# Editing an antibody Fv against a DUF4019 domain-containing protein

Target, a DUF4019 domain-containing protein from Acidobacteriota: MPAGAQTVLDASIEDIDAGRYEKLYQEAADEWRQSATLEQSETTLRTLHEKLGSVRVRDFETAREEQTSTAPIPGHSLIVIYQTSFERGRGMETFTLVEHGGRWYLARYFVSSTALK

Starting Fv, numbered sequentially along each chain (H: marks heavy-chain residues, L: light-chain residues, and target residues have no prefix): VH: DVQLQESGPSLVKPSQTLSLTCSVTGDSFFGVFWSWIRKFPGNRLEYMGYVYDDWLTLYNPSLKSRISITRDTSKNQYYLDLNSVTTEDTATYYCANLPRGYWGQGTLVTVSA VL: DIVLTQSPATLSVTPGNSVSLSCRASQSVGTSLHWYQQKSHESPRLLIKAASTRMSGIPSRFSGSGSGTDFTLSINSVETEDFGMYFCQQSKSSPVTFGGGTKLEIK

Predicted complex (target, then binder):
Amino acid sequence: MPAGAQTVLDASIEDIDAGRYEKLYQEAADEWRQSATLEQSETTLRTLHEKLGSVRVRDFETAREEQTSTAPIPGHSLIVIYQTSFERGRGMETFTLVEHGGRWYLARYFVSSTALK
Amino acid sequence: DVQLQESGPSLVKPSQTLSLTCSVTGDSFFGVFWSWIRKFPGNRLEYMGYVYDDWLTLYNPSLKSRISITRDTSKNQYYLDLNSVTTEDTATYYCANLPRGYWGQGTLVTVSA
Amino acid sequence: DIVLTQSPATLSVTPGNSVSLSCRASQSVGTSLHWYQQKSHESPRLLIKAASTRMSGIPSRFSGSGSGTDFTLSINSVETEDFGMYFCQQSKSSPVTFGGGTKLEIK
């Protein structure tokens, strides 16, 4: 994994785990801010925490680089997947990072879990 | 490019449930916020609410007891159900993704006896 | 709910002249204020996002300004295709709200 992408991933994880949702949003890629408002993002992240609880362990599953010309995240991206145990359930966390102008940004964070339904 | 299309009845009787479908075509982005907005006679716009993925909803408090927005992940569609309608619910209904500026064409629903 | 008050309700203008449309919020929305155009029988069209960011494909004669509670949409040298309704929308606080609109019509 590119060192710049690893740095952004680690910072993003820290912000999520500490509940620093506005910081996460403001530092995210334009693609994230184009798809959601701050309020929508904070509501989603807060509700994830309410339903699932704190992370107990993140088990890295895979990282995959992509180069694509299509929306919603065209260009050079990195998809990182964890199998994550939360206090109240298990889920899969997907981080999508994008490279713009030689710098990396978090473009998407998505959690899949039966505990959310 | 993303396209949205509303479908459903154009006439609903008072006390019934108004049910609409939004069909989404083109590139989709999982975890997107999909909304319903309505425009009353006289050009007043009202935000009704959204669904994110298939589990998180947020509704306008003025509609909370009557509204349901749901998504079928297998069909790239999401739905509006508005219970116990009155003539005051007569409006043009739009499905939309507000942050991206995507709107359907709108469908006029008239509530009349 | 945050109330958005648009003025004037109707604005009559001769093509070629410039106009300004006002949107005032009942409490601060920062820059989370957006502008739409809606012509008869069409869907709203997002013109300006986040107070001042013009959307792709929107003519440069449209511009937005303001923050907090007072916002302005400016149209330089109005063209005949610009006539219609204009709405502001805030996304700072739930629920999302819209202004009552300004009708731009030919003088």

All structures and binding effects described here were computed, and none was measured.

## Round 1: H:W55N

With H:W55N, the design was predicted to bind far worse than its parent, the starting Fv. In CDR-H2, H:W55 had rested against T47, L48, K51 and L116, all in target helices. With asparagine there, the model could not place the antibody reliably. A broad indole ring can cover leucines and the hydrocarbon stem of a lysine, and a small polar amide probably could not do the same. The edit was dropped.

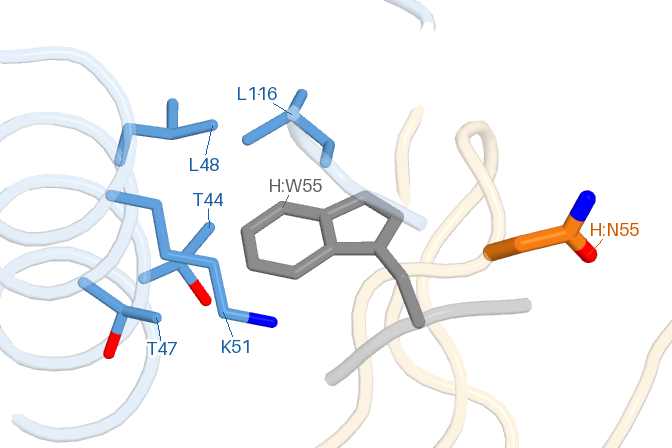
H:W55N beside target T44, T47, L48, K51 and L116, with the old side chain in gray, the new one in orange and target residues in blue. The close-ups each come from a single predicted structure, whose polar contacts are dashed; some don't hold up in repeat predictions, and the text doesn't count them.

## Round 2: L:S94N

The modelled interface improved with L:S94N. The serine in CDR-L3 had lain against target E39, whereas the asparagine made no persistent contact with the target. The contacts therefore did not explain the gain, although asparagine may have suited the loop's own shape better. This variant became the parent.

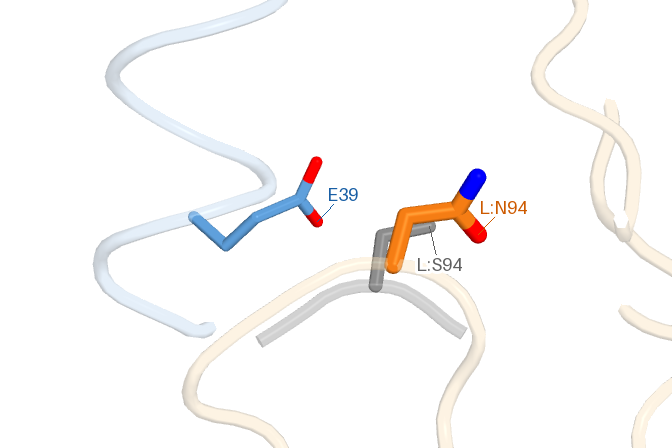
L:S94N shown with target E39.

## Round 3: H:D27I

H:D27I was expected to hurt binding. The aspartate in CDR-H1 had only grazed target P72, and isoleucine kept no lasting contact. So faint a touch hardly accounted for the result, and the cost may have come from changing the loop itself. The parent kept H:D27.

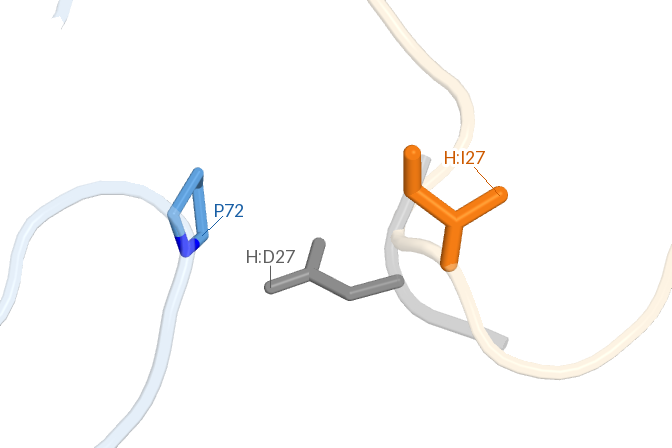
H:D27I shown with target P72.

## Round 4: H:F33Q

Replacing H:F33 with glutamine was predicted to be severely damaging. This CDR-H1 phenylalanine had pressed against target A36 and Q40, and without it no dependable binding arrangement emerged. A flat, rigid ring can lie over an alanine methyl group and along a glutamine side chain. A flexible polar replacement likely gave up that close fit, and the edit was discarded.

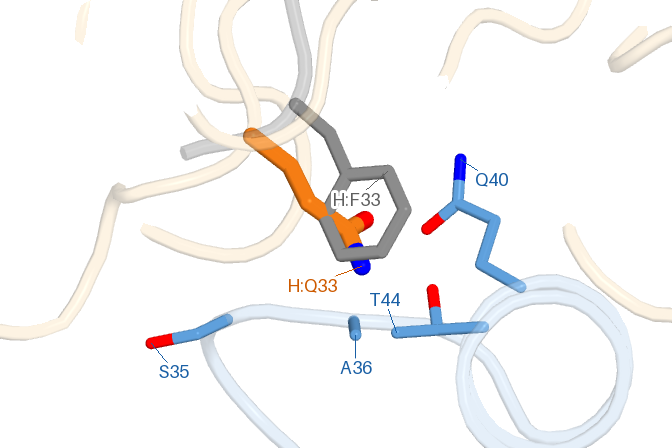
H:F33Q among target S35, A36, Q40 and T44.

## Round 5: H:D27T

By the model, H:D27T made the design less likely to bind. Threonine lost the aspartate's faint touch on target P72 and gained nothing stable. A polar and a nonpolar replacement had now both fallen short, suggesting that the charge or the loop geometry of aspartate mattered. Both replacements were also branched next to the backbone, so the cause stayed open. H:D27 remained.

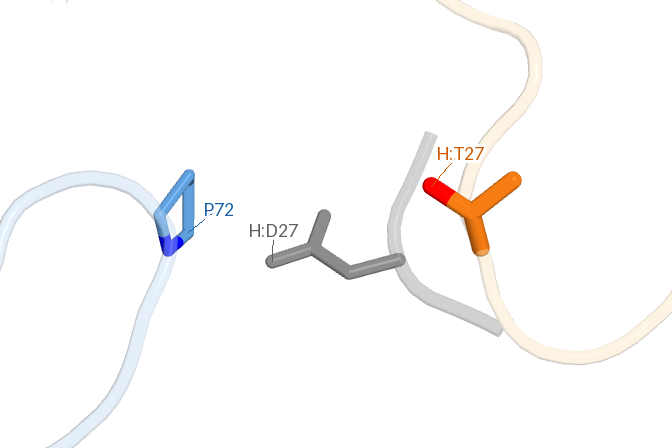
H:D27T near target P72.

## Round 6: H:R100H

The modelled interface deteriorated sharply with H:R100H. In the parent, this CDR-H3 arginine only brushed target Q34 and S35, yet the histidine variant had no trustworthy docked position. Those light contacts did not explain so large a loss. Arginine's reach, charge or support of the loop may have been involved, and it was retained.

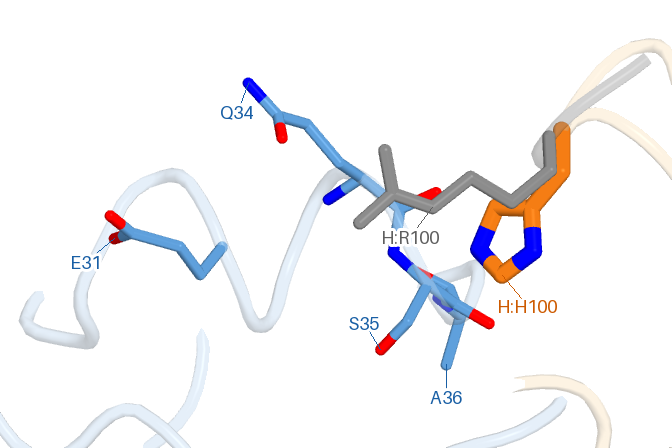
H:R100H, with the variant laid onto the parent's pose, beside target E31, Q34, S35 and A36.

## Round 7: H:D53E

H:D53E was predicted to be advantageous. Both the old and the new CDR-H2 residue sat against F110, in a target strand. Glutamate keeps the negative charge and adds a methylene group, which may have fitted the aromatic ring more comfortably. The neighbouring H:D54 lost its salt bridge to target K117, so the gain came despite the loss of a charge pair. The edit was carried forward.

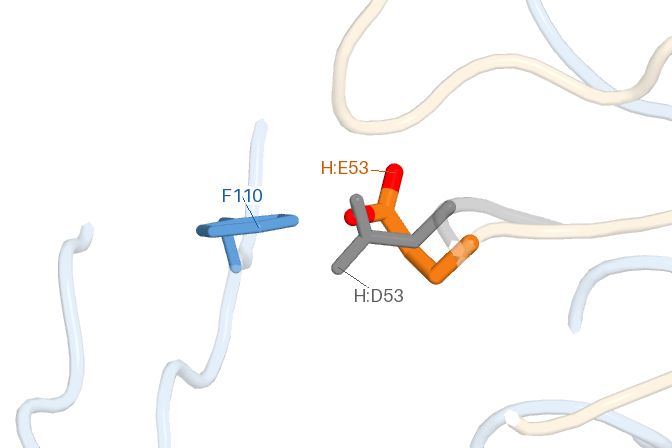
H:D53E next to target F110.

## Round 8: H:W55E

The H:W55E variant was predicted to bind much worse. Tryptophan's contacts with target T47, L48, K51 and L116 gave way to a complex that the model could not settle. Glutamate might in principle have paired with K51, but charged groups are costly to bury against leucines. Together with the asparagine result, this suggested that the site needed a large nonpolar surface. H:W55 stayed.

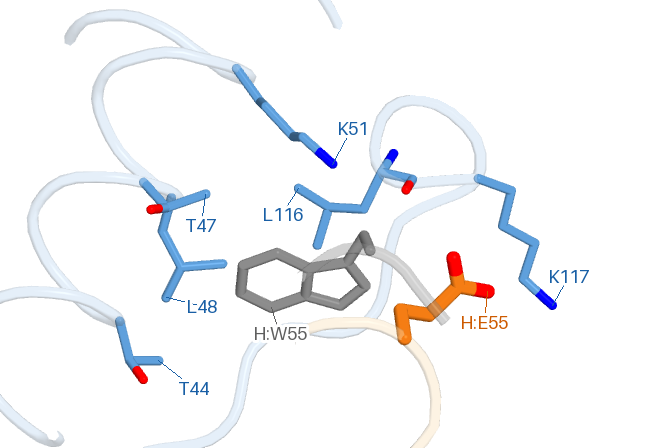
H:W55E with target T44, T47, L48, K51, L116 and K117.

## Round 9: L:S32H

L:S32H was expected to help. The CDR-L1 serine had made no regular contact with the target, while histidine reached L38 and lay against it. The larger ring plausibly filled unused space and covered part of the leucine while remaining polar enough to face water. The parent now carried L:S94N, H:D53E and L:S32H.

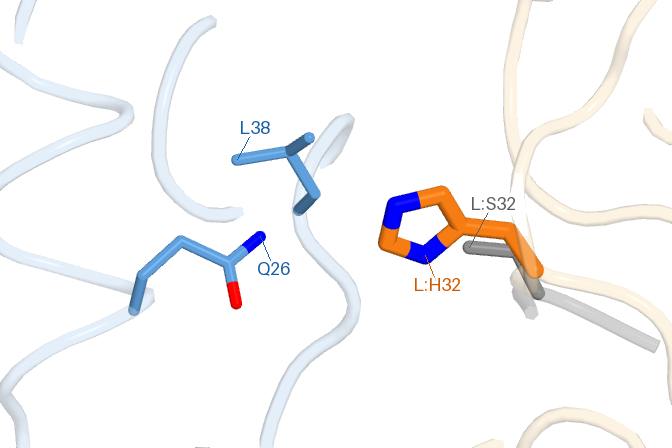
L:S32H shown with target Q26 and L38.

## Round 10: L:N94S

The reversion L:N94S was predicted to weaken binding. Asparagine had been only just in touch with target E39, and serine restored the closer contact. This agreed with round 2 in a changed background: closer contact with E39 from this position did not make a better design. The reason remained unclear, and L:N94 was kept.

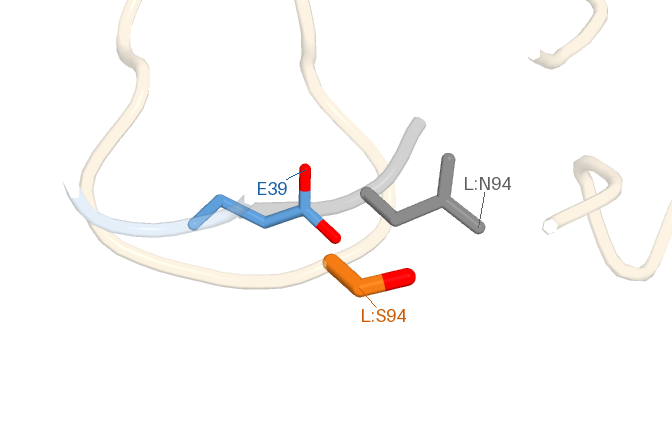
L:N94S beside target E39.

## Round 11: L:S91F

With L:S91F, the design was far less likely to bind, by the model. The phenylalanine in CDR-L3 still met target T37, as serine had. Elsewhere, however, H:Y50 lost its hydrogen bond to E39 and L:H32 came away from L38. The bulky ring probably crowded a space suited to a small residue and disturbed contacts from both chains. The parent was unchanged.

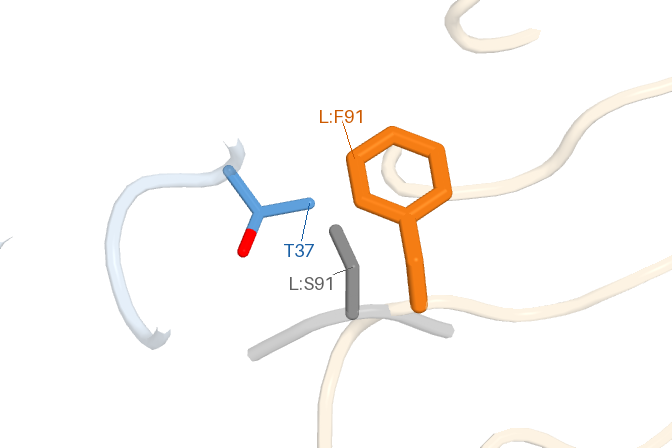
L:S91F at target T37.

## Round 12: H:F29I and H:R100K

Together, H:F29I and H:R100K were expected to hurt. H:F29 in CDR-H1 had touched target P72 and R108 in the starting Fv but no longer held a contact in this parent, and isoleucine made none either. H:R100 had rested on S35, whereas lysine only skimmed Q34.

New contacts appeared between H:W55 and K117, H:L58 and T43, and H:P99 and T37, but did not make up the difference. Lysine may have been an incomplete substitute despite its positive charge, or isoleucine may have unsettled CDR-H1. The effects could not be separated, and neither edit was kept.

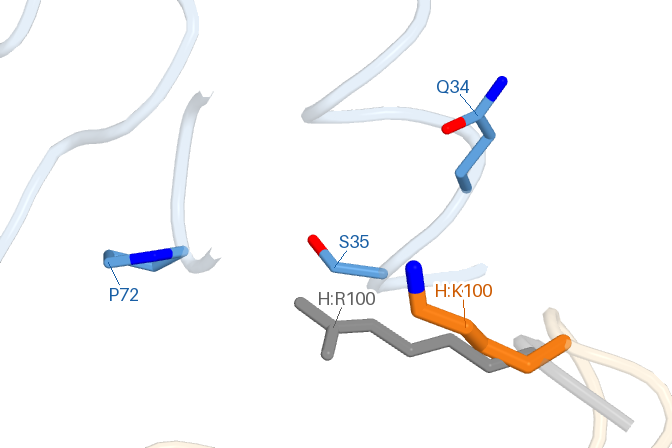
H:R100K shown with target Q34, S35 and P72.

## Round 13: H:V32Q and L:V96T

The design carrying H:V32Q and L:V96T was predicted to bind better. Neither valine had been in sustained contact with the target. The glutamine in CDR-H1 came lightly into touch with S35, while the threonine in CDR-L3 still made no stable contact. Both edits added polarity, which may have suited their surroundings, but the contacts explained little and neither could be credited alone. Both passed into the new parent.

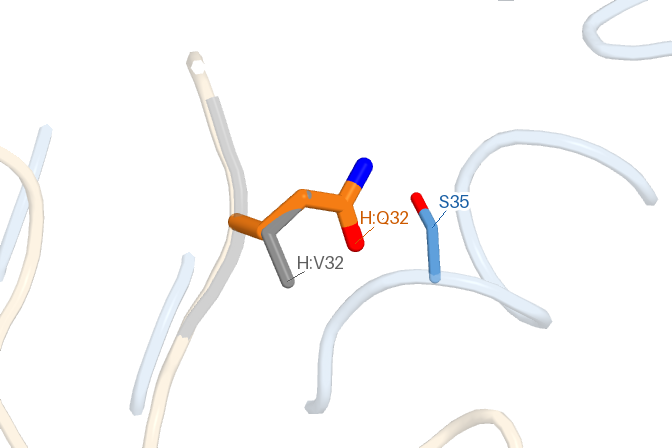
H:V32Q near target S35.

## Round 14: H:Y52T

H:Y52T was predicted to be highly damaging. The CDR-H2 tyrosine had lain against T44 on a target helix, and the threonine variant yielded no reliable complex. Threonine retains a hydroxyl group but has neither the ring nor the reach of tyrosine, so it probably left a gap. The edit was rejected.

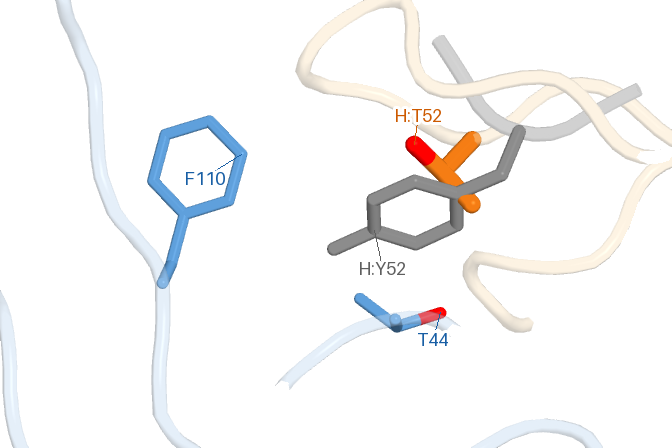
H:Y52T with target T44 and F110.

## Round 15: H:Y52S

With H:Y52S, the modelled interface deteriorated greatly. The tyrosine's contact with target T44 again gave way to an uncertain placement of the antibody. Serine lacks threonine's branch, so that branch was unlikely to have been the main problem. Both results pointed to the missing aromatic side chain, and H:Y52 was retained.

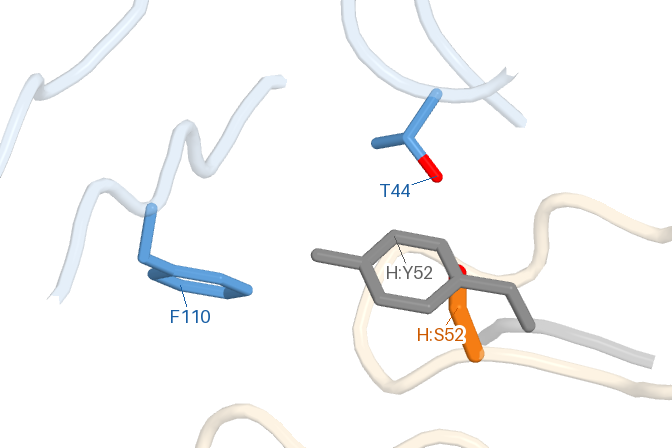
H:Y52S with target T44 and F110.

## Round 16: H:P99L

H:P99L made binding less likely, by the model. The CDR-H3 proline had sat against target S35 and A36, and leucine extended this footprint to Q34 and T37. At the same time, L:H32 lost L38, and the framework residue L:K49 lost its hydrogen bond to the backbone of R33. Leucine may have pushed the light chain away or loosened a loop that proline had held rigid. The parent kept its proline.

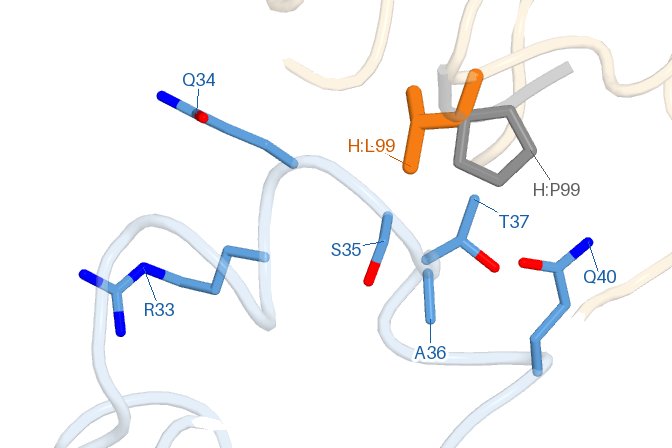
H:P99L among target R33, Q34, S35, A36, T37 and Q40.

## Round 17: H:Y52T and L:S91A

Combining H:Y52T with L:S91A was expected to hurt badly. In the parent, H:Y52 met target T44 and L:S91 met T37, but the variant could not be positioned with any certainty. H:Y52T alone had already produced such a loss, so this round showed only that alanine did not rescue it. Whether L:S91A would be tolerated alone remained unknown, and both edits were dropped.

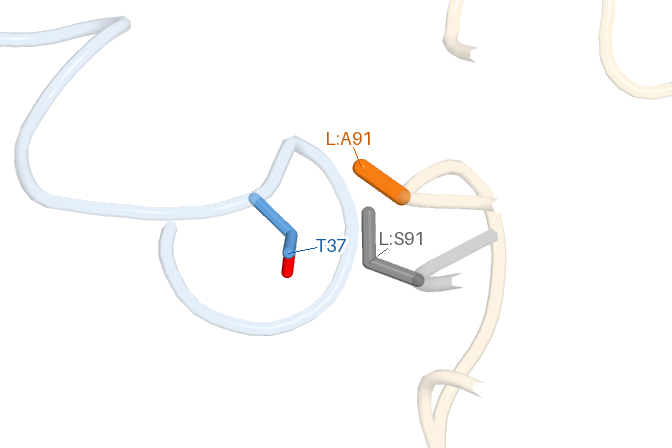
L:S91A beside target T37.

## Round 18: H:E53Y

The H:E53Y variant was predicted to bind worse. Tyrosine kept the contact with target F110 and added a hydrogen bond to R108. H:W55 also gained T44, and H:P99 gained T37 and Q40. These additions did not explain the decline. The loss of a negative charge near R108, or strain from fitting the ring, may have outweighed them. H:E53 was kept.

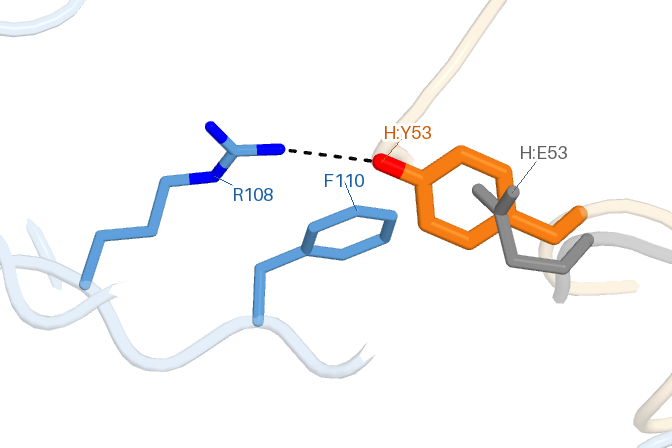
H:E53Y with target R108 and F110.

## The final design

The best design was the parent established in round 13: VH: DVQLQESGPSLVKPSQTLSLTCSVTGDSFFGQFWSWIRKFPGNRLEYMGYVYEDWLTLYNPSLKSRISITRDTSKNQYYLDLNSVTTEDTATYYCANLPRGYWGQGTLVTVSA VL: DIVLTQSPATLSVTPGNSVSLSCRASQSVGTHLHWYQQKSHESPRLLIKAASTRMSGIPSRFSGSGSGTDFTLSINSVETEDFGMYFCQQSKSNPTTFGGGTKLEIK

It carried H:V32Q, H:D53E, L:S32H, L:S94N and L:V96T. It was predicted to bind far better than the starting Fv, and its interface was modelled with confidence.

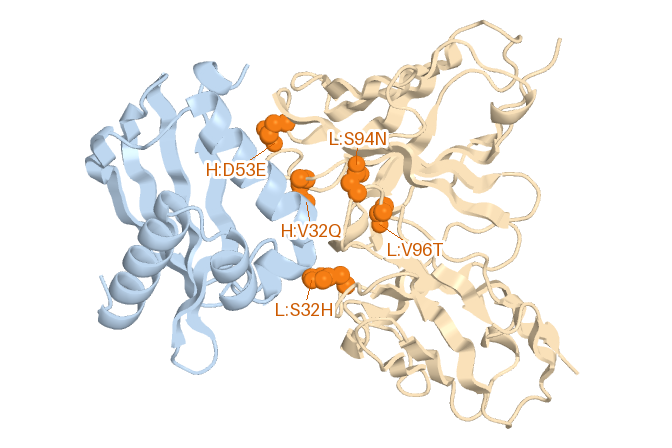
The whole final complex, with the target in pale blue, the binder in pale orange and side chains that differ from the start as orange spheres.

## What this target wants from a binder

The predictions favored large aromatic side chains along the target's helical face: H:W55 over T47, L48, K51 and L116, H:Y52 on T44, and H:F33 on A36 and Q40. Every polar, nonaromatic replacement tried at these positions caused a large predicted loss. Alongside them, H:Y50 hydrogen-bonded to E39 and rested on Q40, H:L56 covered T43, T44 and T47, and L:K49 bonded to the backbone of R33 and Q34, although these residues were never varied.

Around target S35 to T37, the model preferred proline at H:99, arginine at H:100 and a small serine at L:91. It also favored histidine at L:32 to reach L38, and glutamate at H:53 over aspartate or tyrosine beside F110. Aspartate at H:27, asparagine at L:94 and the pairing of H:Q32 with L:T96 were preferred for reasons their contacts left unclear.

The predictions argued against stripping away the aromatic rings, replacing H:R100 with histidine, or adding bulk at L:91 and H:99, where larger residues cost contacts elsewhere. Extra contacts alone were a poor guide, and the favored edits were modest changes that left the aromatic core in place.